Student: The target is signal-transducing adaptor protein 1-like from Chondrichthyes, possibly just one domain.

Target sequence: MTANRTKLRQIFKKREMITSLPLYYEGFLWKKGALDKSFQRYWSELRGCVIFFYSDEKDGMYTEKLNLQSLVPLDDNGRESRSVLFTLQLEQEEIQLKAESTETKIEWQGYIAVVSQV

Starting nanobody: QVQLVESGGGPVEAGGSLRLSCAASGRTFNIYFMAWFRQAPGKEREFLSVLNWRSGRTSIADSVKGRFTMSRDPAKITVYLQMNGLKPEDTAVYYCAAFRIVTRPGSGRVLIEYDWGQGTQVTVSS

Predicted structure:
Amino acid sequence: MTANRTKLRQIFKKREMITSLPLYYEGFLWKKGALDKSFQRYWSELRGCVIFFYSDEKDGMYTEKLNLQSLVPLDDNGRESRSVLFTLQLEQEEIQLKAESTETKIEWQGYIAVVSQV
Amino acid sequence: QVQLVESGGGPVEAGGSLRLSCAASGRTFNIYFMAWFRQAPGKEREFLSVLNWRSGRTSIADSVKGRFTMSRDPAKITVYLQMNGLKPEDTAVYYCAAFRIVTRPGSGRVLIEYDWGQGTQVTVSS
Repeated sequence: MTANRTKLRQIFKKREMITSLPLYYEGFLWKKGALDKSFQRYWSELRGCVIFFYSDEKDGMYTEKLNLQSLVPLDDNGRESRSVLFTLQLEQEEIQLKAESTETKIEWQGYIAVVSQV
Repeated sequence: QVQLVESGGGPVEAGGSLRLSCAASGRTFNIYFMAWFRQAPGKEREFLSVLNWRSGRTSIADSVKGRFTMSRDPAKITVYLQMNGLKPEDTAVYYCAAFRIVTRPGSGRVLIEYDWGQGTQVTVSS
């Protein structure tokens, strides 16, 4: 019981620290990393220079994160205006993403570019 | 494409305030964001704030939250950075940037293009 309370307190502290970061943009993203076979949907929040991915269930803690300081420019960084798909290149990993719409894709790309300068 | 002119920098005593301005001119119709950055000697450029031109929404980096605020005058295509409670560690060259959404004819690809101002020096004495 005491160990469980300490762990829960640590989880709440970490959640409070993350949510105190400036929120630049949020929404659903479908993400497929290099080792994934399919896209998975996440509630996604861009805070500071990090995208936090939350599973479809609202559990208050991210399941994955993506540090945008690791982004590198892509040679083919042109993106089709009619597609919701876009790609982020990390040093050793390519992440494919789908936005909710072509309009929210532009918002995601814009805020990512601003905070990462890439 | 877009010309940006920062102004309002200069010397200021610790605890003081400054208001920086950045006026955009030229082909401003596709500006999507305007942002403030700074670069102190020997350091990498630091993001400070961003304004979404379409919504008017602003966001401030955690490092200056509570002290710096960003605003705009849409009639002049101008953004401001109000800096309060200045500290010697705020000494830097402050840059304005405009982020434009460009769609290439033919392919339809979307690109984010940047335009930068020349910078304005802020020096905070102790």

Tutor: All the structures and binding outcomes here are computed by a model rather than measured.

Student: Numbering the nanobody sequentially, what happens with alanine 35 to methionine and tyrosine 114 to aspartate?

Tutor: Ala35 in CDR1 grazes target Val114, and Tyr114 in CDR3 hydrogen-bonds to the backbone of target Val118. The variant ranks far lower, with no reliable binding arrangement. Methionine may crowd the interface, or aspartate may bring an unwelcome charge.

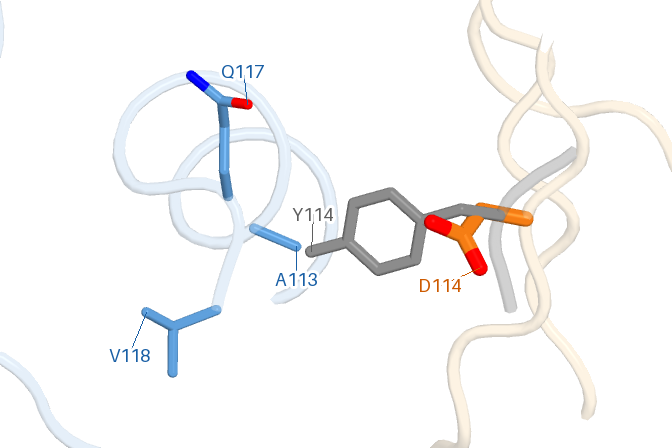
Tyrosine 114 to aspartate, overlaid on the earlier pose near target Ala113, Gln117 and Val118, with old side chains gray, new ones orange and target residues blue. Here and below, any dashes link polar atoms that lie close in one sampled model; the text follows the consensus of the predictions, so the two can differ.

Student: What about phenylalanine 29 to serine with glutamate 113 to proline?

Tutor: Neither residue, in CDR1 and CDR3 respectively, keeps a lasting hold on the target. Predicted affinity rises, and this becomes the working design. The new residues make no consistent contact either, so contacts don't explain the gain, though loop shape might.

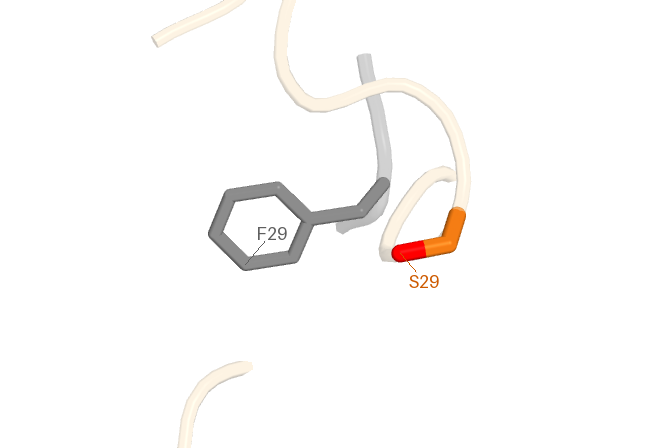
Phenylalanine 29 to serine, with no target residue near enough to draw.

Student: And arginine 57 to tryptophan with serine 59 to tyrosine, both in CDR2?

Tutor: Arg57 brushes target Leu23 and Tyr24, and Ser59 rests against that same tyrosine. Predicted affinity falls sharply, and the model cannot place the binder with confidence. Two added aromatics may be more than this edge can hold.

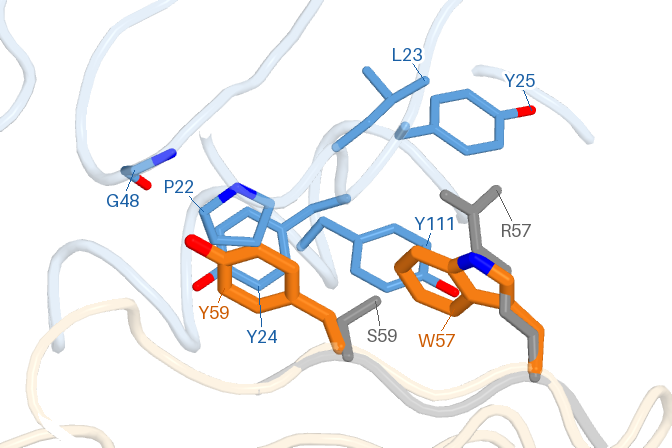
Arginine 57 to tryptophan and serine 59 to tyrosine, overlaid on the earlier pose near target Leu23 and Tyr24.

Student: Suppose we change arginine 57 to serine and tyrosine 114 to valine?

Tutor: Arg57 has those light contacts, while Tyr114 now hydrogen-bonds to the backbone of target Ala113. The ranking hardly moves, so the working design stays. Ser57 loses touch, Val114 skims target Gln117, and the binder's framework Arg45 gains a hydrogen bond to that glutamine's backbone. Neither old side chain seems essential.

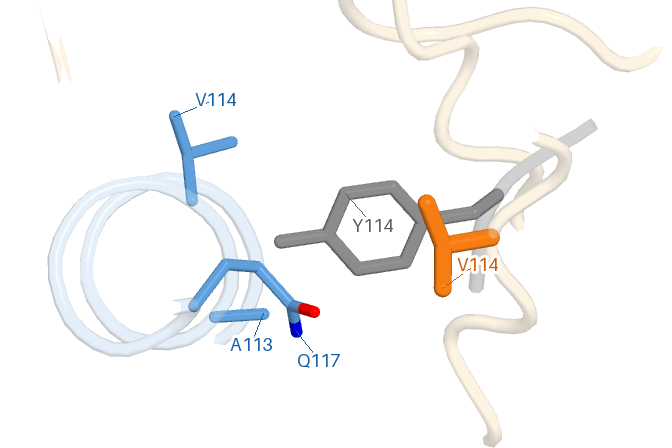
Tyrosine 114 to valine beside target Ala113, Val114 and Gln117.

Student: How about phenylalanine 33 to tyrosine and asparagine 52 to phenylalanine?

Tutor: Phe33 in CDR1 lies against the target helix at Gly110 and Tyr111, and Asn52 in CDR2 hydrogen-bonds to target Glu107 and Tyr111. This ranks far lower, without a dependable pose. Phenylalanine cannot make asparagine's side-chain bonds, and the added hydroxyl at 33 may lack room.

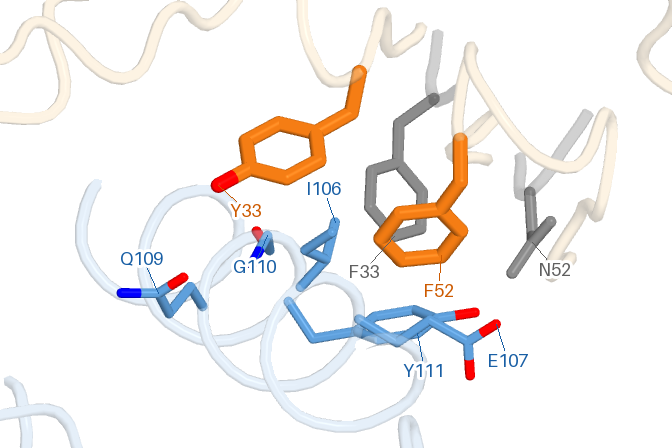
Phenylalanine 33 to tyrosine and asparagine 52 to phenylalanine near target Glu107, Gly110 and Tyr111.

Student: What if asparagine 52 to phenylalanine comes with alanine 35 to tryptophan?

Tutor: Asn52 supplies those two bonds, and Ala35 just reaches target Val114. Again predicted affinity falls steeply and the placement is uncertain. The shared edit is a suspect, but tryptophan in an alanine's space could be enough by itself.

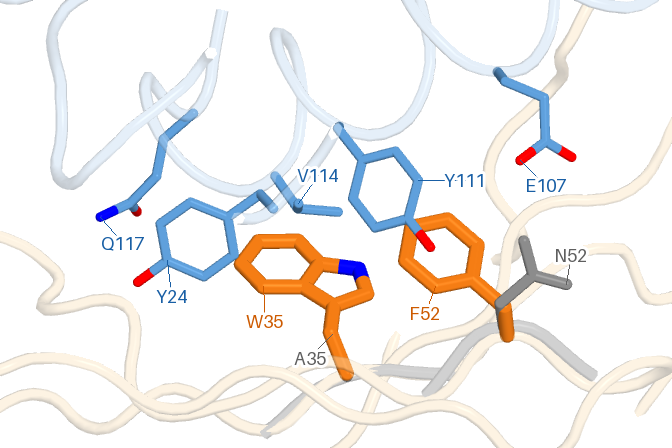
Asparagine 52 to phenylalanine and alanine 35 to tryptophan, overlaid on the earlier pose near target Glu107, Tyr111 and Val114.

Student: What comes of isoleucine 101 to valine and arginine 109 to glutamate in CDR3?

Tutor: Ile101 presses against target Ile106, which Arg109 only grazes. The variant ranks higher, and both edits join the working design. Each new residue touches Ile106 lightly, so extra contact there is not the explanation. The smaller side chain or reversed charge may help the loop settle.

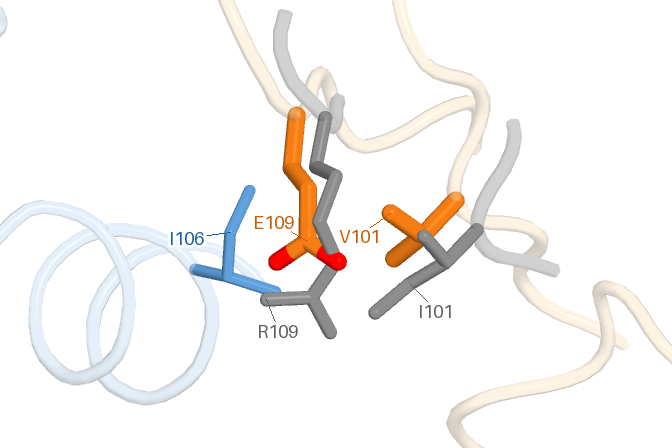
Arginine 109 to glutamate and isoleucine 101 to valine near target Ile106.

Student: And valine 50 to phenylalanine with asparagine 52 to tryptophan?

Tutor: Val50 in CDR2 nestles against target Tyr111 and Val114, next to Asn52's hydrogen bonds. Predicted affinity falls a long way. The binder adopts a different pose, with Phe50 on target Gly110 and Tyr111 and Trp52 on target Glu103 and Ile106. The rings apparently cannot fit the original arrangement.

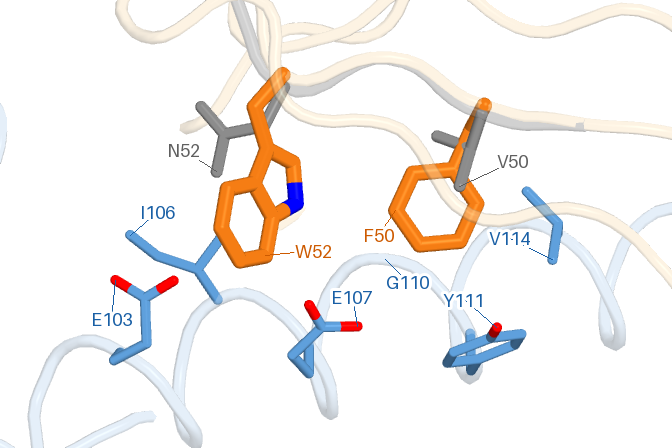
Valine 50 to phenylalanine and asparagine 52 to tryptophan, with the old binder overlaid on the new pose near target Glu103, Ile106, Gly110 and Tyr111.

Student: How do phenylalanine 33 to tyrosine and valine 50 to arginine fare?

Tutor: Both old residues meet target Tyr111, with Phe33 also covering Gly110 and Val50 covering Val114. The pair ranks far lower, and no convincing pose emerges. A long, charged arginine probably suits this hydrophobic patch poorly, though the tyrosine may contribute.

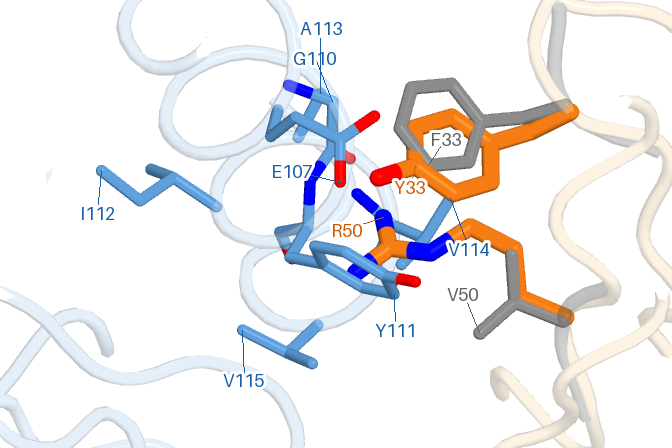
Phenylalanine 33 to tyrosine and valine 50 to arginine, overlaid on the earlier pose near target Gly110, Tyr111 and Val114.

Student: What about tyrosine 32 to leucine and leucine 111 to aspartate?

Tutor: Tyr32 in CDR1 leans on target Ile106 and Glu107, hydrogen-bonding to the latter, and Leu111 in CDR3 sits against target Ile106 and Gln109. Predicted affinity falls. Leu32 keeps only Ile106, Asp111 disengages, and the binder's Asn52 loses its bond to Glu107. Those losses seem to outweigh a new contact between framework Phe37 and target Val118.

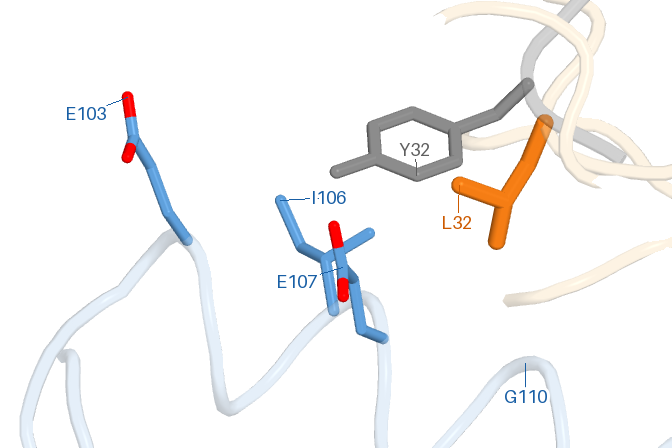
Tyrosine 32 to leucine near target Ile106 and Glu107.

Student: Suppose we change both arginine 57 and tyrosine 114 to lysine?

Tutor: Here Arg57 hydrogen-bonds to target Leu23's backbone, while Tyr114 bonds to the backbone of target Ala113 and Val118 and rests on Gln117. The variant ranks about level and is not kept. Lys57 brushes target Leu23, Tyr24 and Tyr111, and Lys114 bonds to the backbone of target Gln117 and Val118, perhaps standing in for tyrosine.

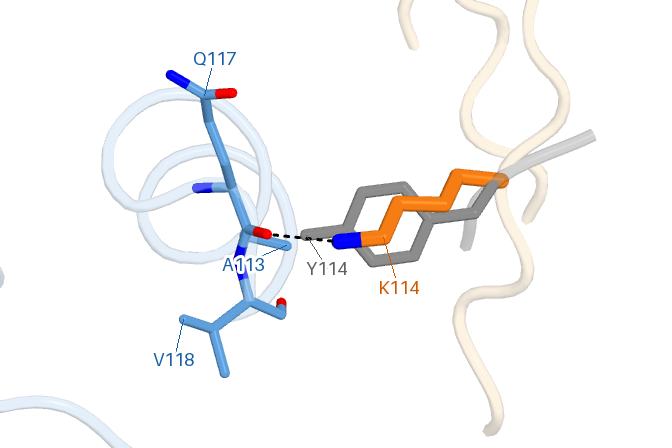
Tyrosine 114 to lysine beside target Ala113, Gln117 and Val118.

Student: And arginine 57 to glycine with tyrosine 114 to isoleucine?

Tutor: The old residues make those same backbone bonds. Predicted affinity is essentially unchanged, and the working design stands. Gly57 has no lasting contact and Ile114 simply rests on target Gln117, suggesting that the bonds contribute little.

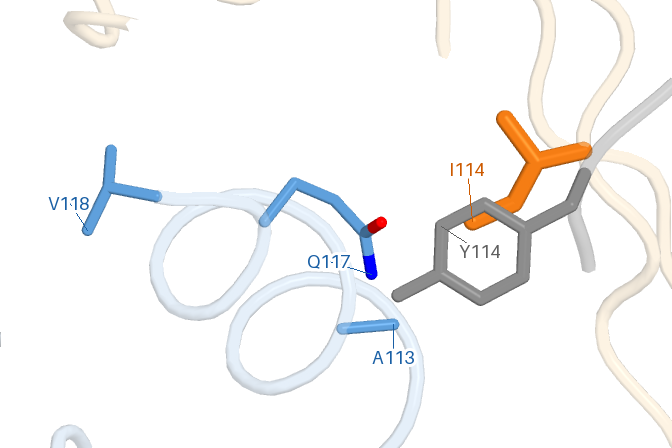
Tyrosine 114 to isoleucine beside target Ala113, Gln117 and Val118.

Student: What follows from alanine 35 to phenylalanine with leucine 111 to aspartate?

Tutor: Ala35 skims target Val114, and Leu111 covers target Ile106 and Gln109. This ranks far lower, with no trustworthy placement. Asp111 cost less alongside Leu32, so crowding at 35 plausibly adds to the damage.

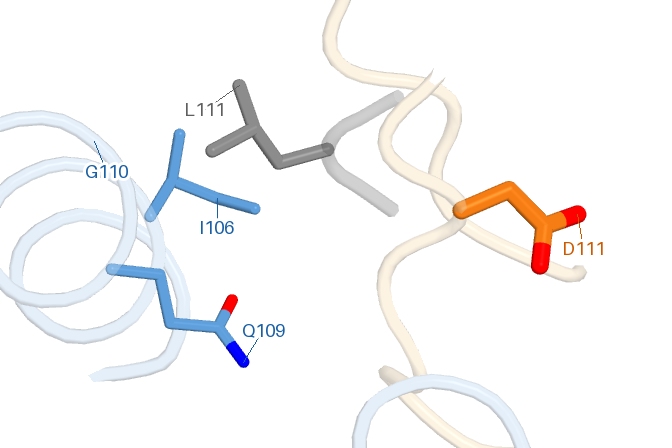
Leucine 111 to aspartate, overlaid on the earlier pose near target Ile106, Gln109 and Gly110.

Student: How about glycine 106 to tyrosine and valine 110 to phenylalanine in CDR3?

Tutor: Gly106 has only slight contact with target Arg82, as does Val110 with target Ile106. The variant ranks lower. Tyr106 still just grazes Arg82, while Phe110 settles against target Lys105 and Ile106. The added contact doesn't explain the decline, but the loop may need glycine's flexibility.

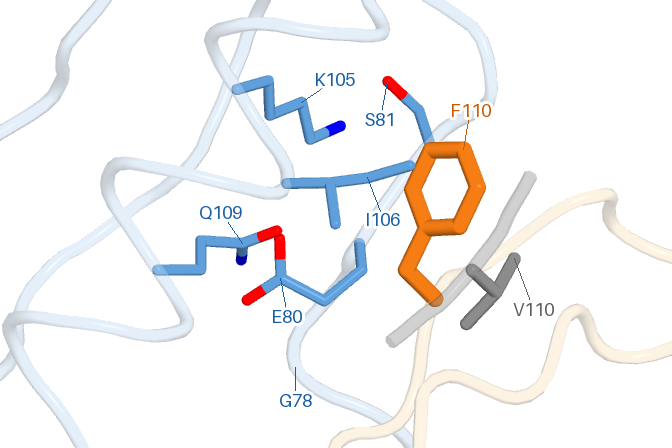
Valine 110 to phenylalanine near target Lys105, Ile106 and Gln109.

Student: And valine 50 to tyrosine with arginine 57 to phenylalanine?

Tutor: Val50 fits against target Tyr111 and Val114, and Arg57 bonds to target Leu23's backbone. Predicted affinity falls heavily, and the pose is unresolved. Since arginine seems dispensable at 57, added bulk is the likelier cause, particularly at 50.

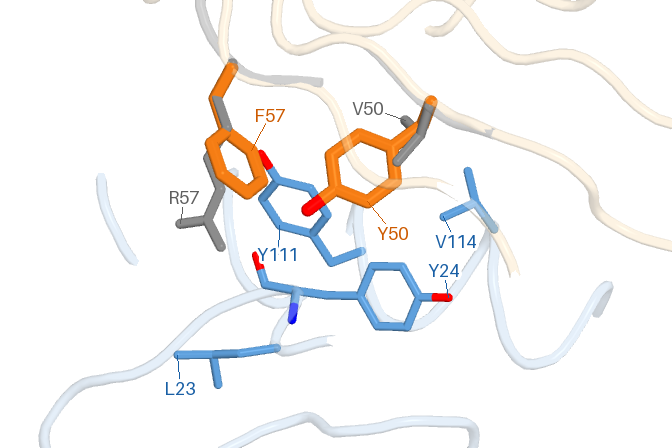
Valine 50 to tyrosine and arginine 57 to phenylalanine, overlaid on the earlier pose near target Leu23, Tyr24, Tyr111 and Val114.

Student: What happens with asparagine 52 to tyrosine and leucine 111 to phenylalanine?

Tutor: Asn52 bonds to target Glu107 and Tyr111, while Leu111 lies on target Ile106 and Gln109. The ranking drops far, with no credible docking. Tyrosine can hydrogen-bond, but probably reaches too far to replace asparagine, and Phe111 may also crowd the helix.

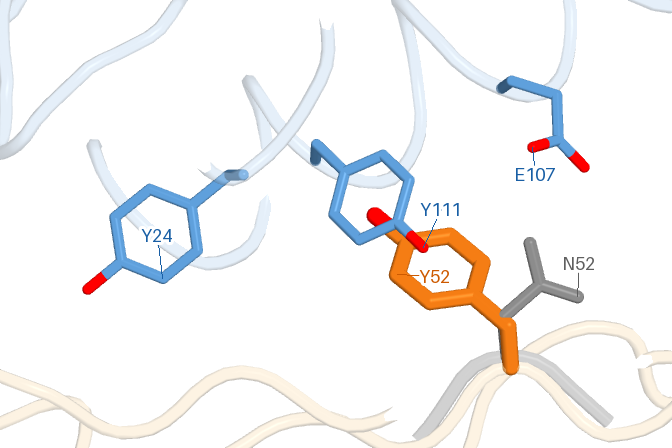
Asparagine 52 to tyrosine, overlaid on the earlier pose near target Tyr24, Glu107 and Tyr111.

Student: And phenylalanine 33 to arginine with leucine 111 to valine?

Tutor: Phe33 covers target Gly110 and Tyr111, and Leu111 meets target Ile106 and Gln109. This ranks far lower, and the model finds no pose it trusts. Glycine leaves a shallow surface that likely suits a nonpolar ring better than a charge, and valine may fall short of the helix.

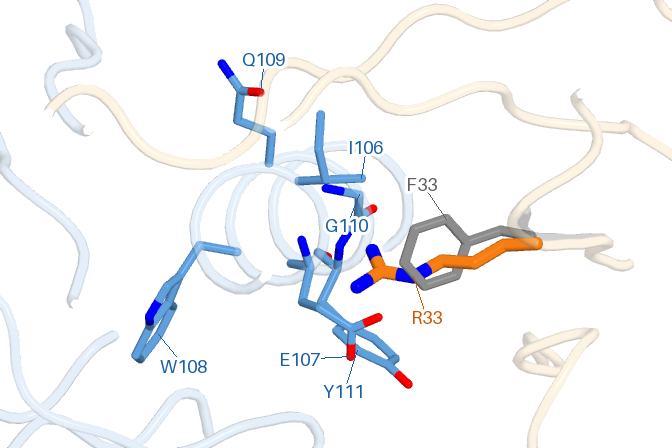
Phenylalanine 33 to arginine, overlaid on the earlier pose near target Glu107, Gly110 and Tyr111.

Student: Which design is best overall?

Tutor: The working design with Ser29, Val101, Glu109 and Pro113. It ranks far higher than the start, and its predicted interface is moderately confident.

Final sequence: QVQLVESGGGPVEAGGSLRLSCAASGRTSNIYFMAWFRQAPGKEREFLSVLNWRSGRTSIADSVKGRFTMSRDPAKITVYLQMNGLKPEDTAVYYCAAFRVVTRPGSGEVLIPYDWGQGTQVTVSS

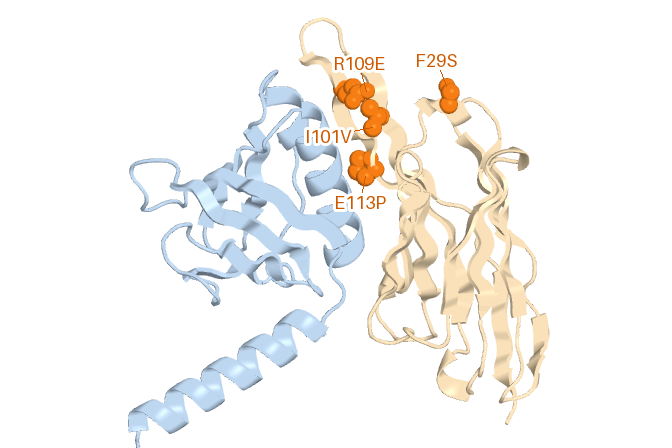
The final complex, with the target pale blue, the binder pale orange and side chains that differ from the start as orange spheres.

Student: So what does this target want from a binder?

Tutor: The predictions favor a close fit along the target helix from Glu103 to Val115, though paired edits leave individual contributions uncertain. On the binder, that means a nonpolar ring at 33 over target Gly110, a compact hydrophobic residue at 50, a small one at 35, and leucine at 111 against target Ile106. Tyr32 and Asn52 supply hydrogen bonds to target Glu107. The binder's Phe37, Phe47 and Phe99 surround target Val114, and its Arg54 forms a salt bridge with target Glu103, but these are untested.

Binder positions 57 and 114 accept several substitutions, and the gains come from loop edits that make little direct contact. The predictions argue against bulk at 35, 50 or 52, and against charge at 33, 50 or 111.